# Editing a minibinder against a bacterial GatB/YqeY domain-containing protein

Our target is a bacterial GatB/YqeY domain-containing protein: MSLTTRIEQDYIAAYKAKDALRLGVLRLLKTAAKNLQVELMRPVTDEELATVVQKQAKQRQDSIEQFTAANRPDLAEKEAAELSILKDYLPEPLSEEELAAAIDAAIAALGVTNMSGMGKVIQSVMGDYKGRVDGKAVSAAVKARLS

Our starting design is a minibinder of 74 residues: SEKEQKNKVIAIELRTTKEKYQYLPGFAELEVLIETGLKMLELGEDAEEMLKEVKETADRLSKEYDKRKKKRNQ

This is the structural model for those sequences.
């Protein structure tokens, strides 16, 4: 089942269940996906749609930080609830063990032995695990293994 | 101050709403209200009533969207 179809089915289910929070999140995903489809003049791929989800999740993360800094944890909590819903549509991130194994495999495959090859390792891992890894976490873990 | 903190929170709510709703059908109406509220805050004016109007408009547009999609699915 495509990500698009899953989001549509979940939107209808949320409407029937009167789940206002989930309905609102999925409505905004559907409208962003439609905008992207119109721009591309073709159906969006699951990868492209996952990128849309990632962007909206980042928007919620940024809002959580802003409301928290403004001493409004009540507003931050609402944003966190929306973020939790968005995470249902993201691929599961690599565990620390999985990330370490991926970095070791990339180092071995590329023949990298020192910090001069750090960029190649990072690029390889980011490409192979698109949407499942955080760039800052990958960079830090690669640096730790090559230094 | 409490007024500066309140205005900071209102500004965050207006910007957050803009980012979330930018692709919703009818957003142009909502965008006018949001930008007016942000301008009022830049001028040091209270934007609480504008924020309320923004939230009400966003809710109305959302309900209109749902009605159109429900009707087509029936």
């Amino acid at each position: 089942m495509s990500l698009t179809t899953r989001i549509e089915q979940d939107y209808i289910a949320a409407y029937k269940a009167k789940d206002a929070l989930r309905l609102g999140v999925l409505r905004l995903l559907k409208t962003a996906a439609k905008n992207l489809q119109v721009e591309l003049m073709r159906p969006v791929t699951d990868e492209e749609l996952a990128t849309v989800v990632q962007k909206q999740a980042k928007q919620r993360q940024d809002s959580i930080e802003q409301f928290t800094a403004a001493n409004r944890p009540d507003l931050a909590e609402k944003e966190a609830a929306e973020l939790s819903i968005l995470k249902d549509y993201l691929p599961e991130p690599l565990s620390e063990e999985e990330l370490a194994a991926a970095i070791d495999a990339a180092i071995a495959a590329l023949g990298v032995t020192n910090m001069s090859g750090m960029g190649k390792v990072i690029q390889s891992v980011m490409g192979d695990y698109k949407g499942r890894v955080d760039g800052k976490a990958v960079s830090a873990a690669v640096k730790a293994r090559l230094s | 101050s409490e007024k500066e903190q309140k205005n900071k929170v209102i500004a965050i709510e207006l910007r957050t709403t803009k980012e979330k709703y930018q692709y919703l059908p009818g957003f142009a109406e909502l965008e006018v209200l949001i930008e007016t509220g942000l301008k009022m805050l830049e001028l040091g004016e209270d934007a609480e009533e504008m924020l309320k109007e923004v939230k009400e408009t966003a809710d109305r547009l959302s309900k209109e969207y749902d009605k159109r999609k429900k009707k087509r699915n029936q």

The site is mostly helical. Binder helix 1 runs along the target's Gln66, Phe67 and Leu75 and reaches a charged patch around Arg60, Glu79 and Glu82. The loop that follows lies near the target's Thr31, and binder helix 3 faces the target's Tyr11, Tyr15, Arg27 and Lys30. All the structures and binding effects here are computed, not measured. Each trial edits the working design, meaning the best sequence so far.

(1) With Thr16Lys/Lys20Gly, in helix 1, predicted affinity stays about where it is. Binder Thr16 gives up a hydrogen bond to the target's Ser63, and binder Lys20 its salt bridges to the target's Glu79 and Glu82. Neither replacement makes a lasting contact. But the binder adopts a different pose, so we learn little about what the old contacts are worth. We keep the starting design.

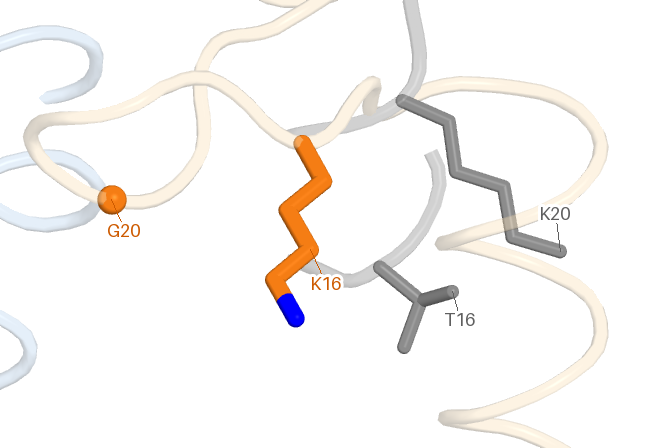
Thr16Lys/Lys20Gly, with the old binder laid onto the new pose, old side chains gray and new ones orange; target residues, blue in close-ups, are too distant to be drawn. Here and below, any dashes link polar atoms that lie close in one sampled model; the text counts only contacts that most of the models share.

(2) For the Thr16Gly/Glu19Asp variant, modelled binding strength shrinks sharply. The original helix 1 residues hydrogen-bond to the target's Ser63 and graze its Gln59, respectively, and the variant cannot be placed reliably. Glycine and aspartate both favor helices less than the residues they replace, so helix 1 may be destabilized, though we cannot separate the edits. Both are dropped.

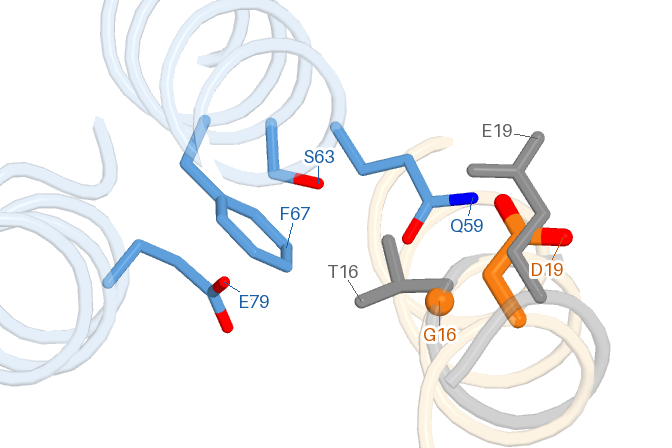
Thr16Gly/Glu19Asp laid onto the earlier pose, beside the target's Gln59, Ser63, Phe67 and Glu79.

(3) The sequence containing Lys69Glu is predicted to bind far more tightly. In helix 3, the lysine only brushes the target's Tyr11. Glutamate rests against that ring and forms a salt bridge with the target's Lys30. It also sits near the target's Glu8, but the new attraction apparently outweighs that repulsion. Glu69 enters the working design.

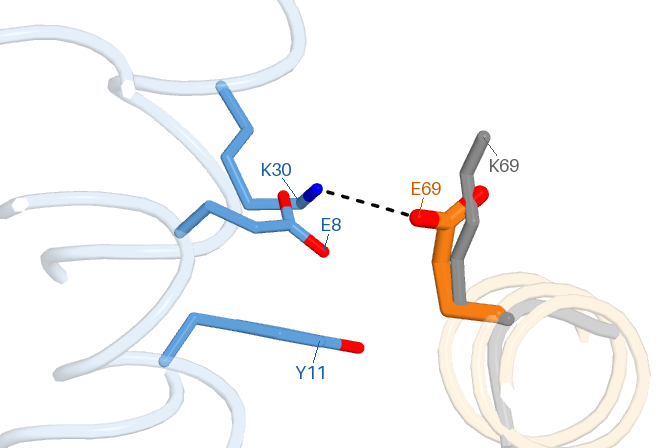
Lys69Glu with the target's Glu8, Tyr11 and Lys30.

(4) Ile10Thr/Glu69Lys is computed to be strongly unfavorable for binding. Restoring lysine removes the partner of the target's Lys30, and no dependable pose emerges. Binder Ile10 has no steady contact with the target, but threonine might weaken helix 1 and add to the damage. We take neither edit.

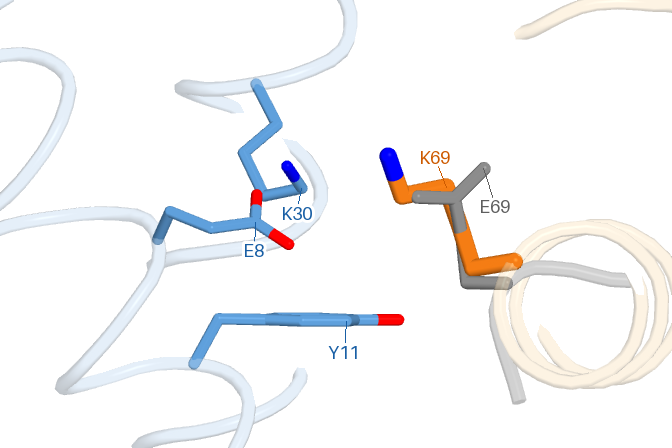
Glu69Lys with the target's Glu8, Tyr11 and Lys30.

(5) Tyr21Phe is expected to leave the binder about as potent as the working design. Either ring at this helix 1 position leans on the target's Leu28, which suggests that the hydroxyl adds little. Tyr21 stays.

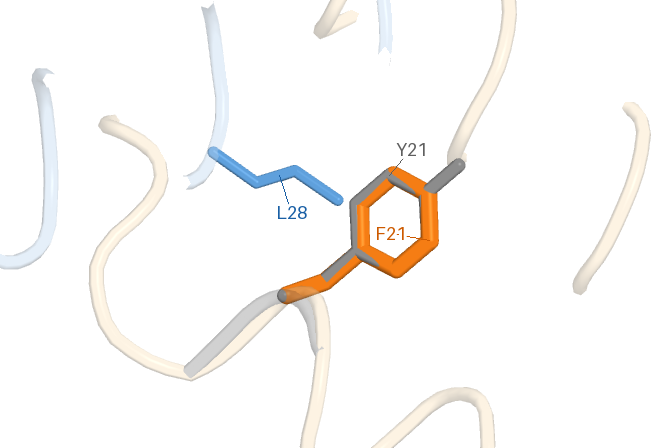
Tyr21Phe beside the target's Leu28.

(6) With Glu13Gln/Leu24Met, predicted affinity hardly moves. In helix 1, glutamine covers the target's Phe67 and Leu75 just as glutamate does. In the loop, methionine keeps leucine's contact with the target's Arg27 and extends to Thr31. Elsewhere, binder Lys20 gains the target's Leu28, while binder Asp66 loses the target's Leu23. The working design is unchanged.

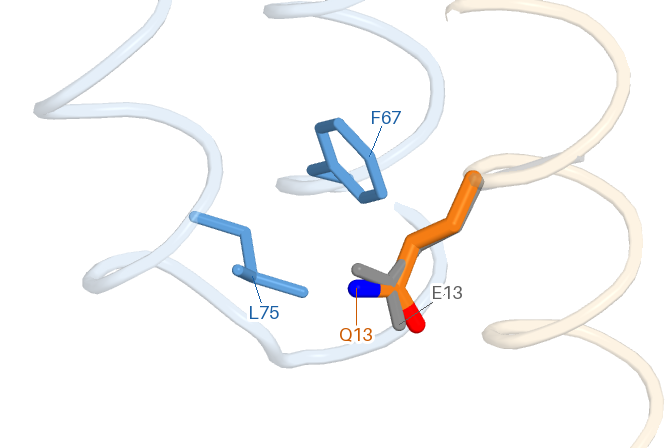
Glu13Gln with the target's Phe67 and Leu75.

(7) For the Asp66Met variant, computed binding strength falls steeply. Consider what this helix 3 aspartate does: it hydrogen-bonds to the target's Tyr11, pairs with its Arg27, and touches its Tyr15 and Leu23. Methionine cannot stand in for a carboxylate, which probably explains why the variant has no convincing pose. We keep Asp66.

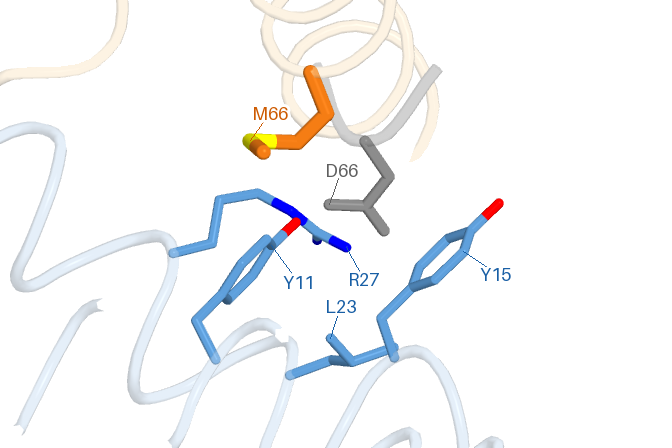
Asp66Met with the target's Tyr11, Tyr15, Leu23 and Arg27.

(8) The sequence containing Glu19Met is modelled as binding with much the same tightness. Methionine, in helix 1, lies against the target's Gln59, which glutamate only skims, while binder Asp66 loses touch with the target's Leu23. Fuller contact here brings no net benefit, and the edit is set aside.

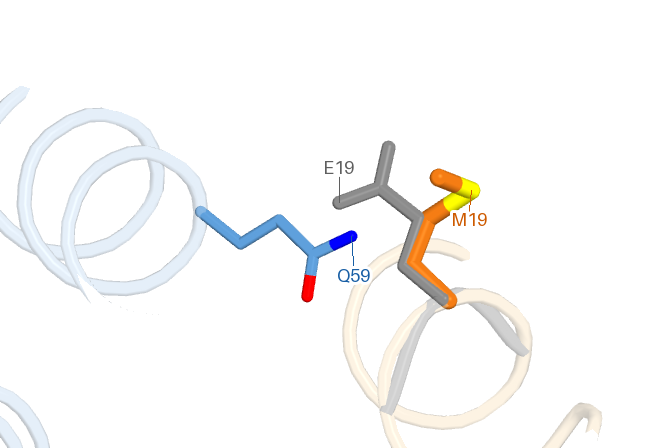
Glu19Met beside the target's Gln59.

(9) Leu24Asp/Asp66Val is predicted to be highly unfavorable. The loop loses a hydrophobic contact with the target's Arg27, helix 3 loses its salt bridge to the same residue, and the pose becomes uncertain. Removing Asp66 may be enough, judging by trial 7, but the loop edit could contribute. Neither is kept.

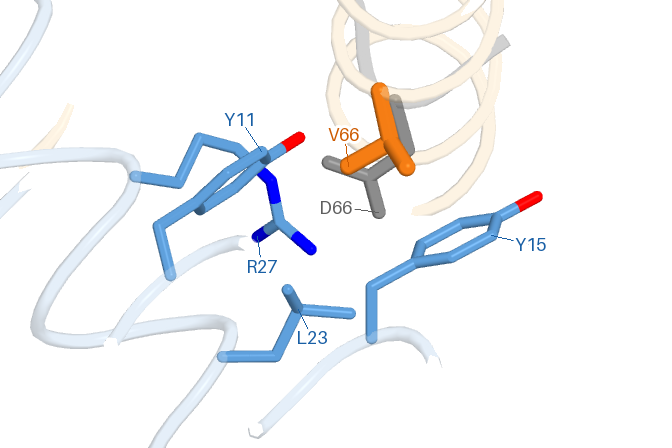
Asp66Val laid onto the earlier pose, with the target's Tyr11, Tyr15, Leu23 and Arg27.

(10) Glu19Leu/Ala28Val is expected to make the binder more potent than the working design. Leucine, like glutamate, scarcely reaches the target's Gln59, and binder position 28, in helix 2, has no lasting target contact before or after. So the contacts do not explain this result, and an effect on the binder's own fold is only a guess. Both edits are carried forward.

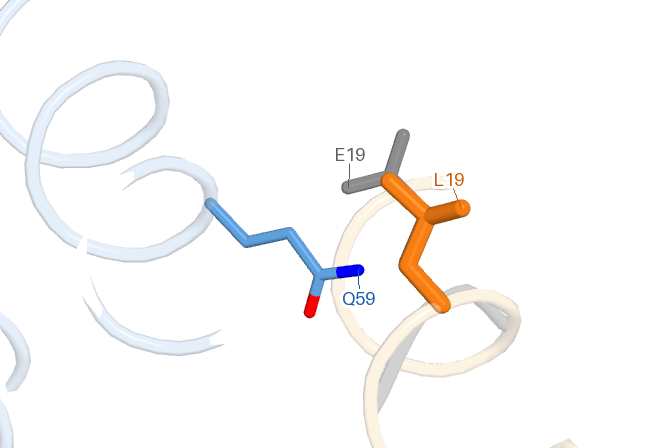
Glu19Leu beside the target's Gln59.

(11) With Gln5Met/Tyr65Ile, predicted affinity drops a long way. In helix 3, Tyr65 spreads across the target's Tyr11, Arg27, Lys30 and Thr31, whereas isoleucine reaches only Arg27. Binder Glu69 also loses its packing against the target's Lys30, and binder Arg72 its salt bridge to the target's Glu8. In helix 1, methionine still touches the target's Ala70 but lacks glutamine's hydrogen bond to that backbone. The missing ring seems the likelier cause, although neither edit is tested alone. Both are discarded.

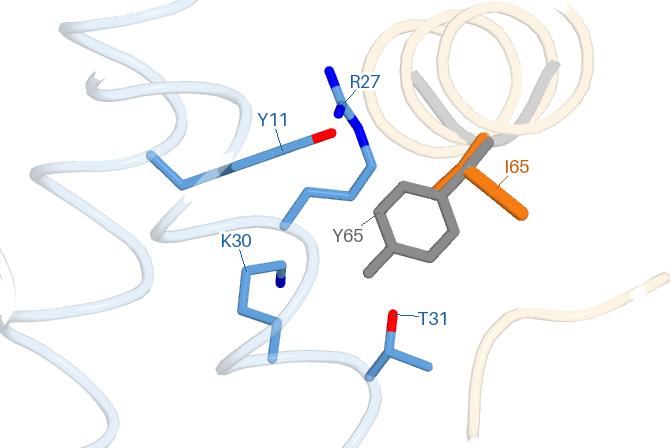
Tyr65Ile with the target's Tyr11, Arg27, Lys30 and Thr31.

(12) The sequence containing Leu24Met/Lys70Met is computed to bind more tightly. Binder Met24 again spans the target's Arg27 and Thr31, and binder Lys20 again meets the target's Leu28. In helix 3, Met70 keeps lysine's contact with the target's Tyr15 and adds Ile12, a surface suited to a hydrophobic side chain. Met24 brings no gain with its partner in trial 6, which points toward Met70 without proving the case. Both join the working design.

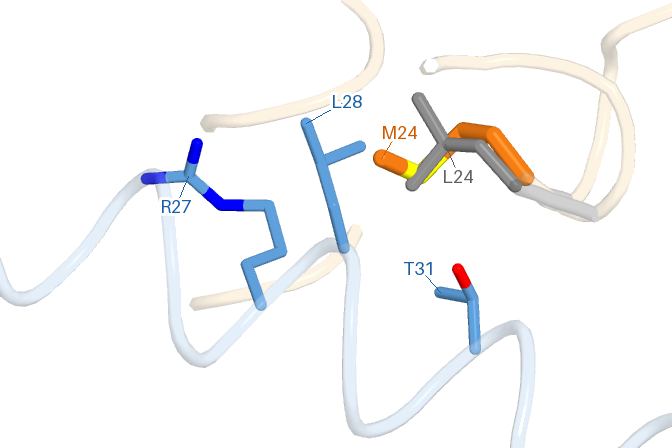
Leu24Met with the target's Arg27, Leu28 and Thr31.

(13) Glu13Gln/Leu38Phe has essentially no effect on predicted binding. Glutamine once more preserves the contacts with the target's Phe67 and Leu75, so these probably depend on the side chain's carbons more than its charge. Binder position 38, in helix 2, makes no steady target contact with either residue. We adopt neither edit.

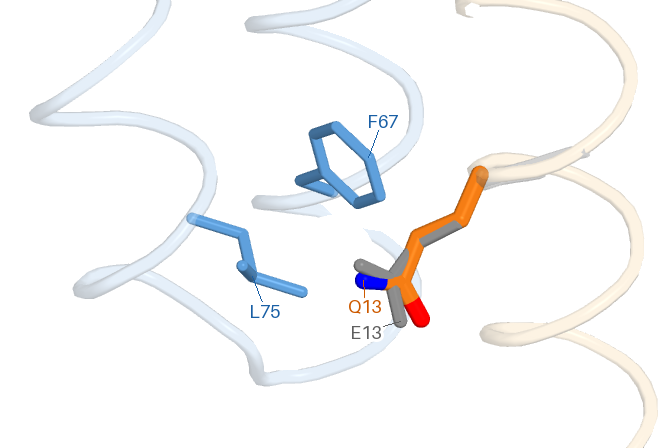
Glu13Gln beside the target's Phe67 and Leu75.

(14) Tyr21Phe, tried on the present working design, is expected to leave the binder about equally potent. The ring meets the target's Leu28 with or without its hydroxyl, in agreement with trial 5. We retain tyrosine.

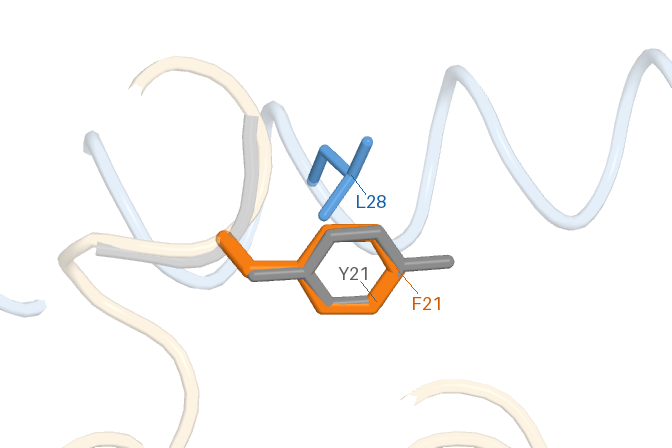
Tyr21Phe with the target's Leu28.

(15) With Gln5Asn, modelled affinity holds roughly steady. The shorter amide keeps the hydrogen bond to the backbone of the target's Ala70, in a loop, but no longer nestles against that residue. That packing therefore looks dispensable. Gln5 stays.

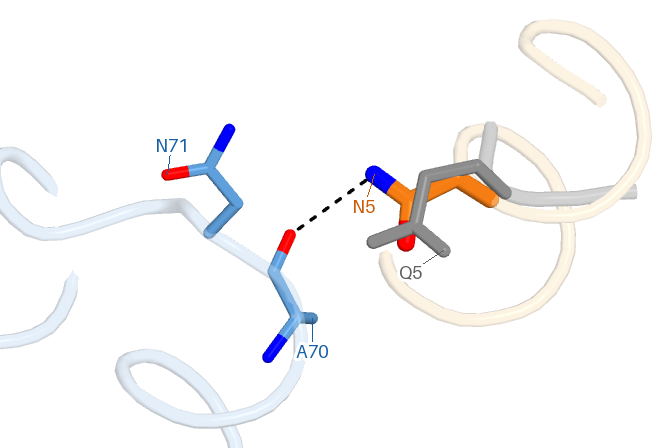
Gln5Asn with the target's Ala70 and Asn71.

(16) For the Lys20Leu/Asn73Ser variant, predicted binding strength declines. Binder Lys20 bridges to the target's Glu79 and Glu82, despite the positive Arg60 and Lys78 nearby. Leucine touches the target's Gln59 and Arg60 but cannot pair with the acids. In helix 3, Asn73 hydrogen-bonds to the target's Glu8 and rests on its Ile12, whereas serine merely grazes Ile12. Binder Asp66 regains the target's Leu23, apparently too little to compensate. Either edit could be responsible, and neither is kept.

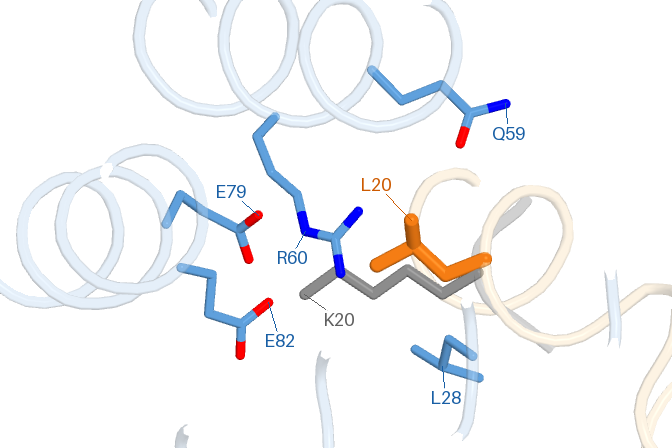
Lys20Leu with the target's Leu28, Gln59, Arg60, Glu79 and Glu82.

The best design overall comes from trial 12. It carries Glu19Leu/Leu24Met/Ala28Val/Lys69Glu/Lys70Met and is predicted to bind far better than the start.

Here is its sequence: SEKEQKNKVIAIELRTTKLKYQYMPGFVELEVLIETGLKMLELGEDAEEMLKEVKETADRLSKEYDKREMKRNQ

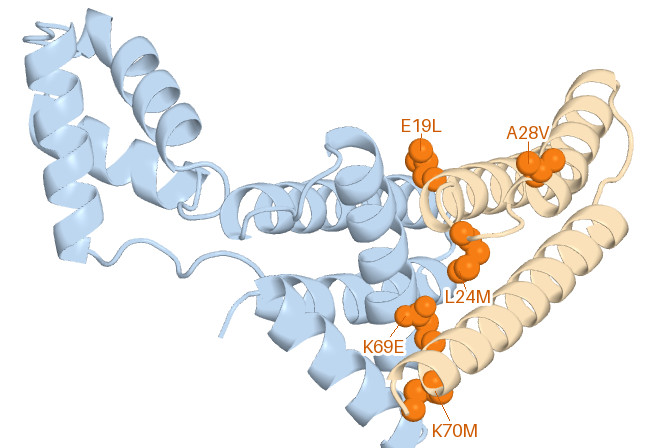
The final complex, with the target pale blue, the binder pale orange and the side chains that differ from the start as orange spheres.

So what does this target want? The predictions speak most clearly about binder helix 3. They favor aspartate at 66, facing the target's Tyr11 and Arg27, and glutamate at 69, facing its Lys30. Paired edits also support a broad aromatic ring at binder position 65, methionines at 24 and 70, and, for reasons the contacts leave open, Leu19 with Val28.

Elsewhere on the binder, they favor keeping Lys20 and Asn73 as a pair, although a variant in another pose does without the lysine. There is more freedom at position 5, which takes either amide, at 13, which takes glutamate or glutamine, and at 21, which takes tyrosine or phenylalanine. The predictions argue against a hydrophobic residue at 66 or lysine at 69 and, less certainly, against a smaller side chain at 65 or helix-weakening residues at 16 and 19.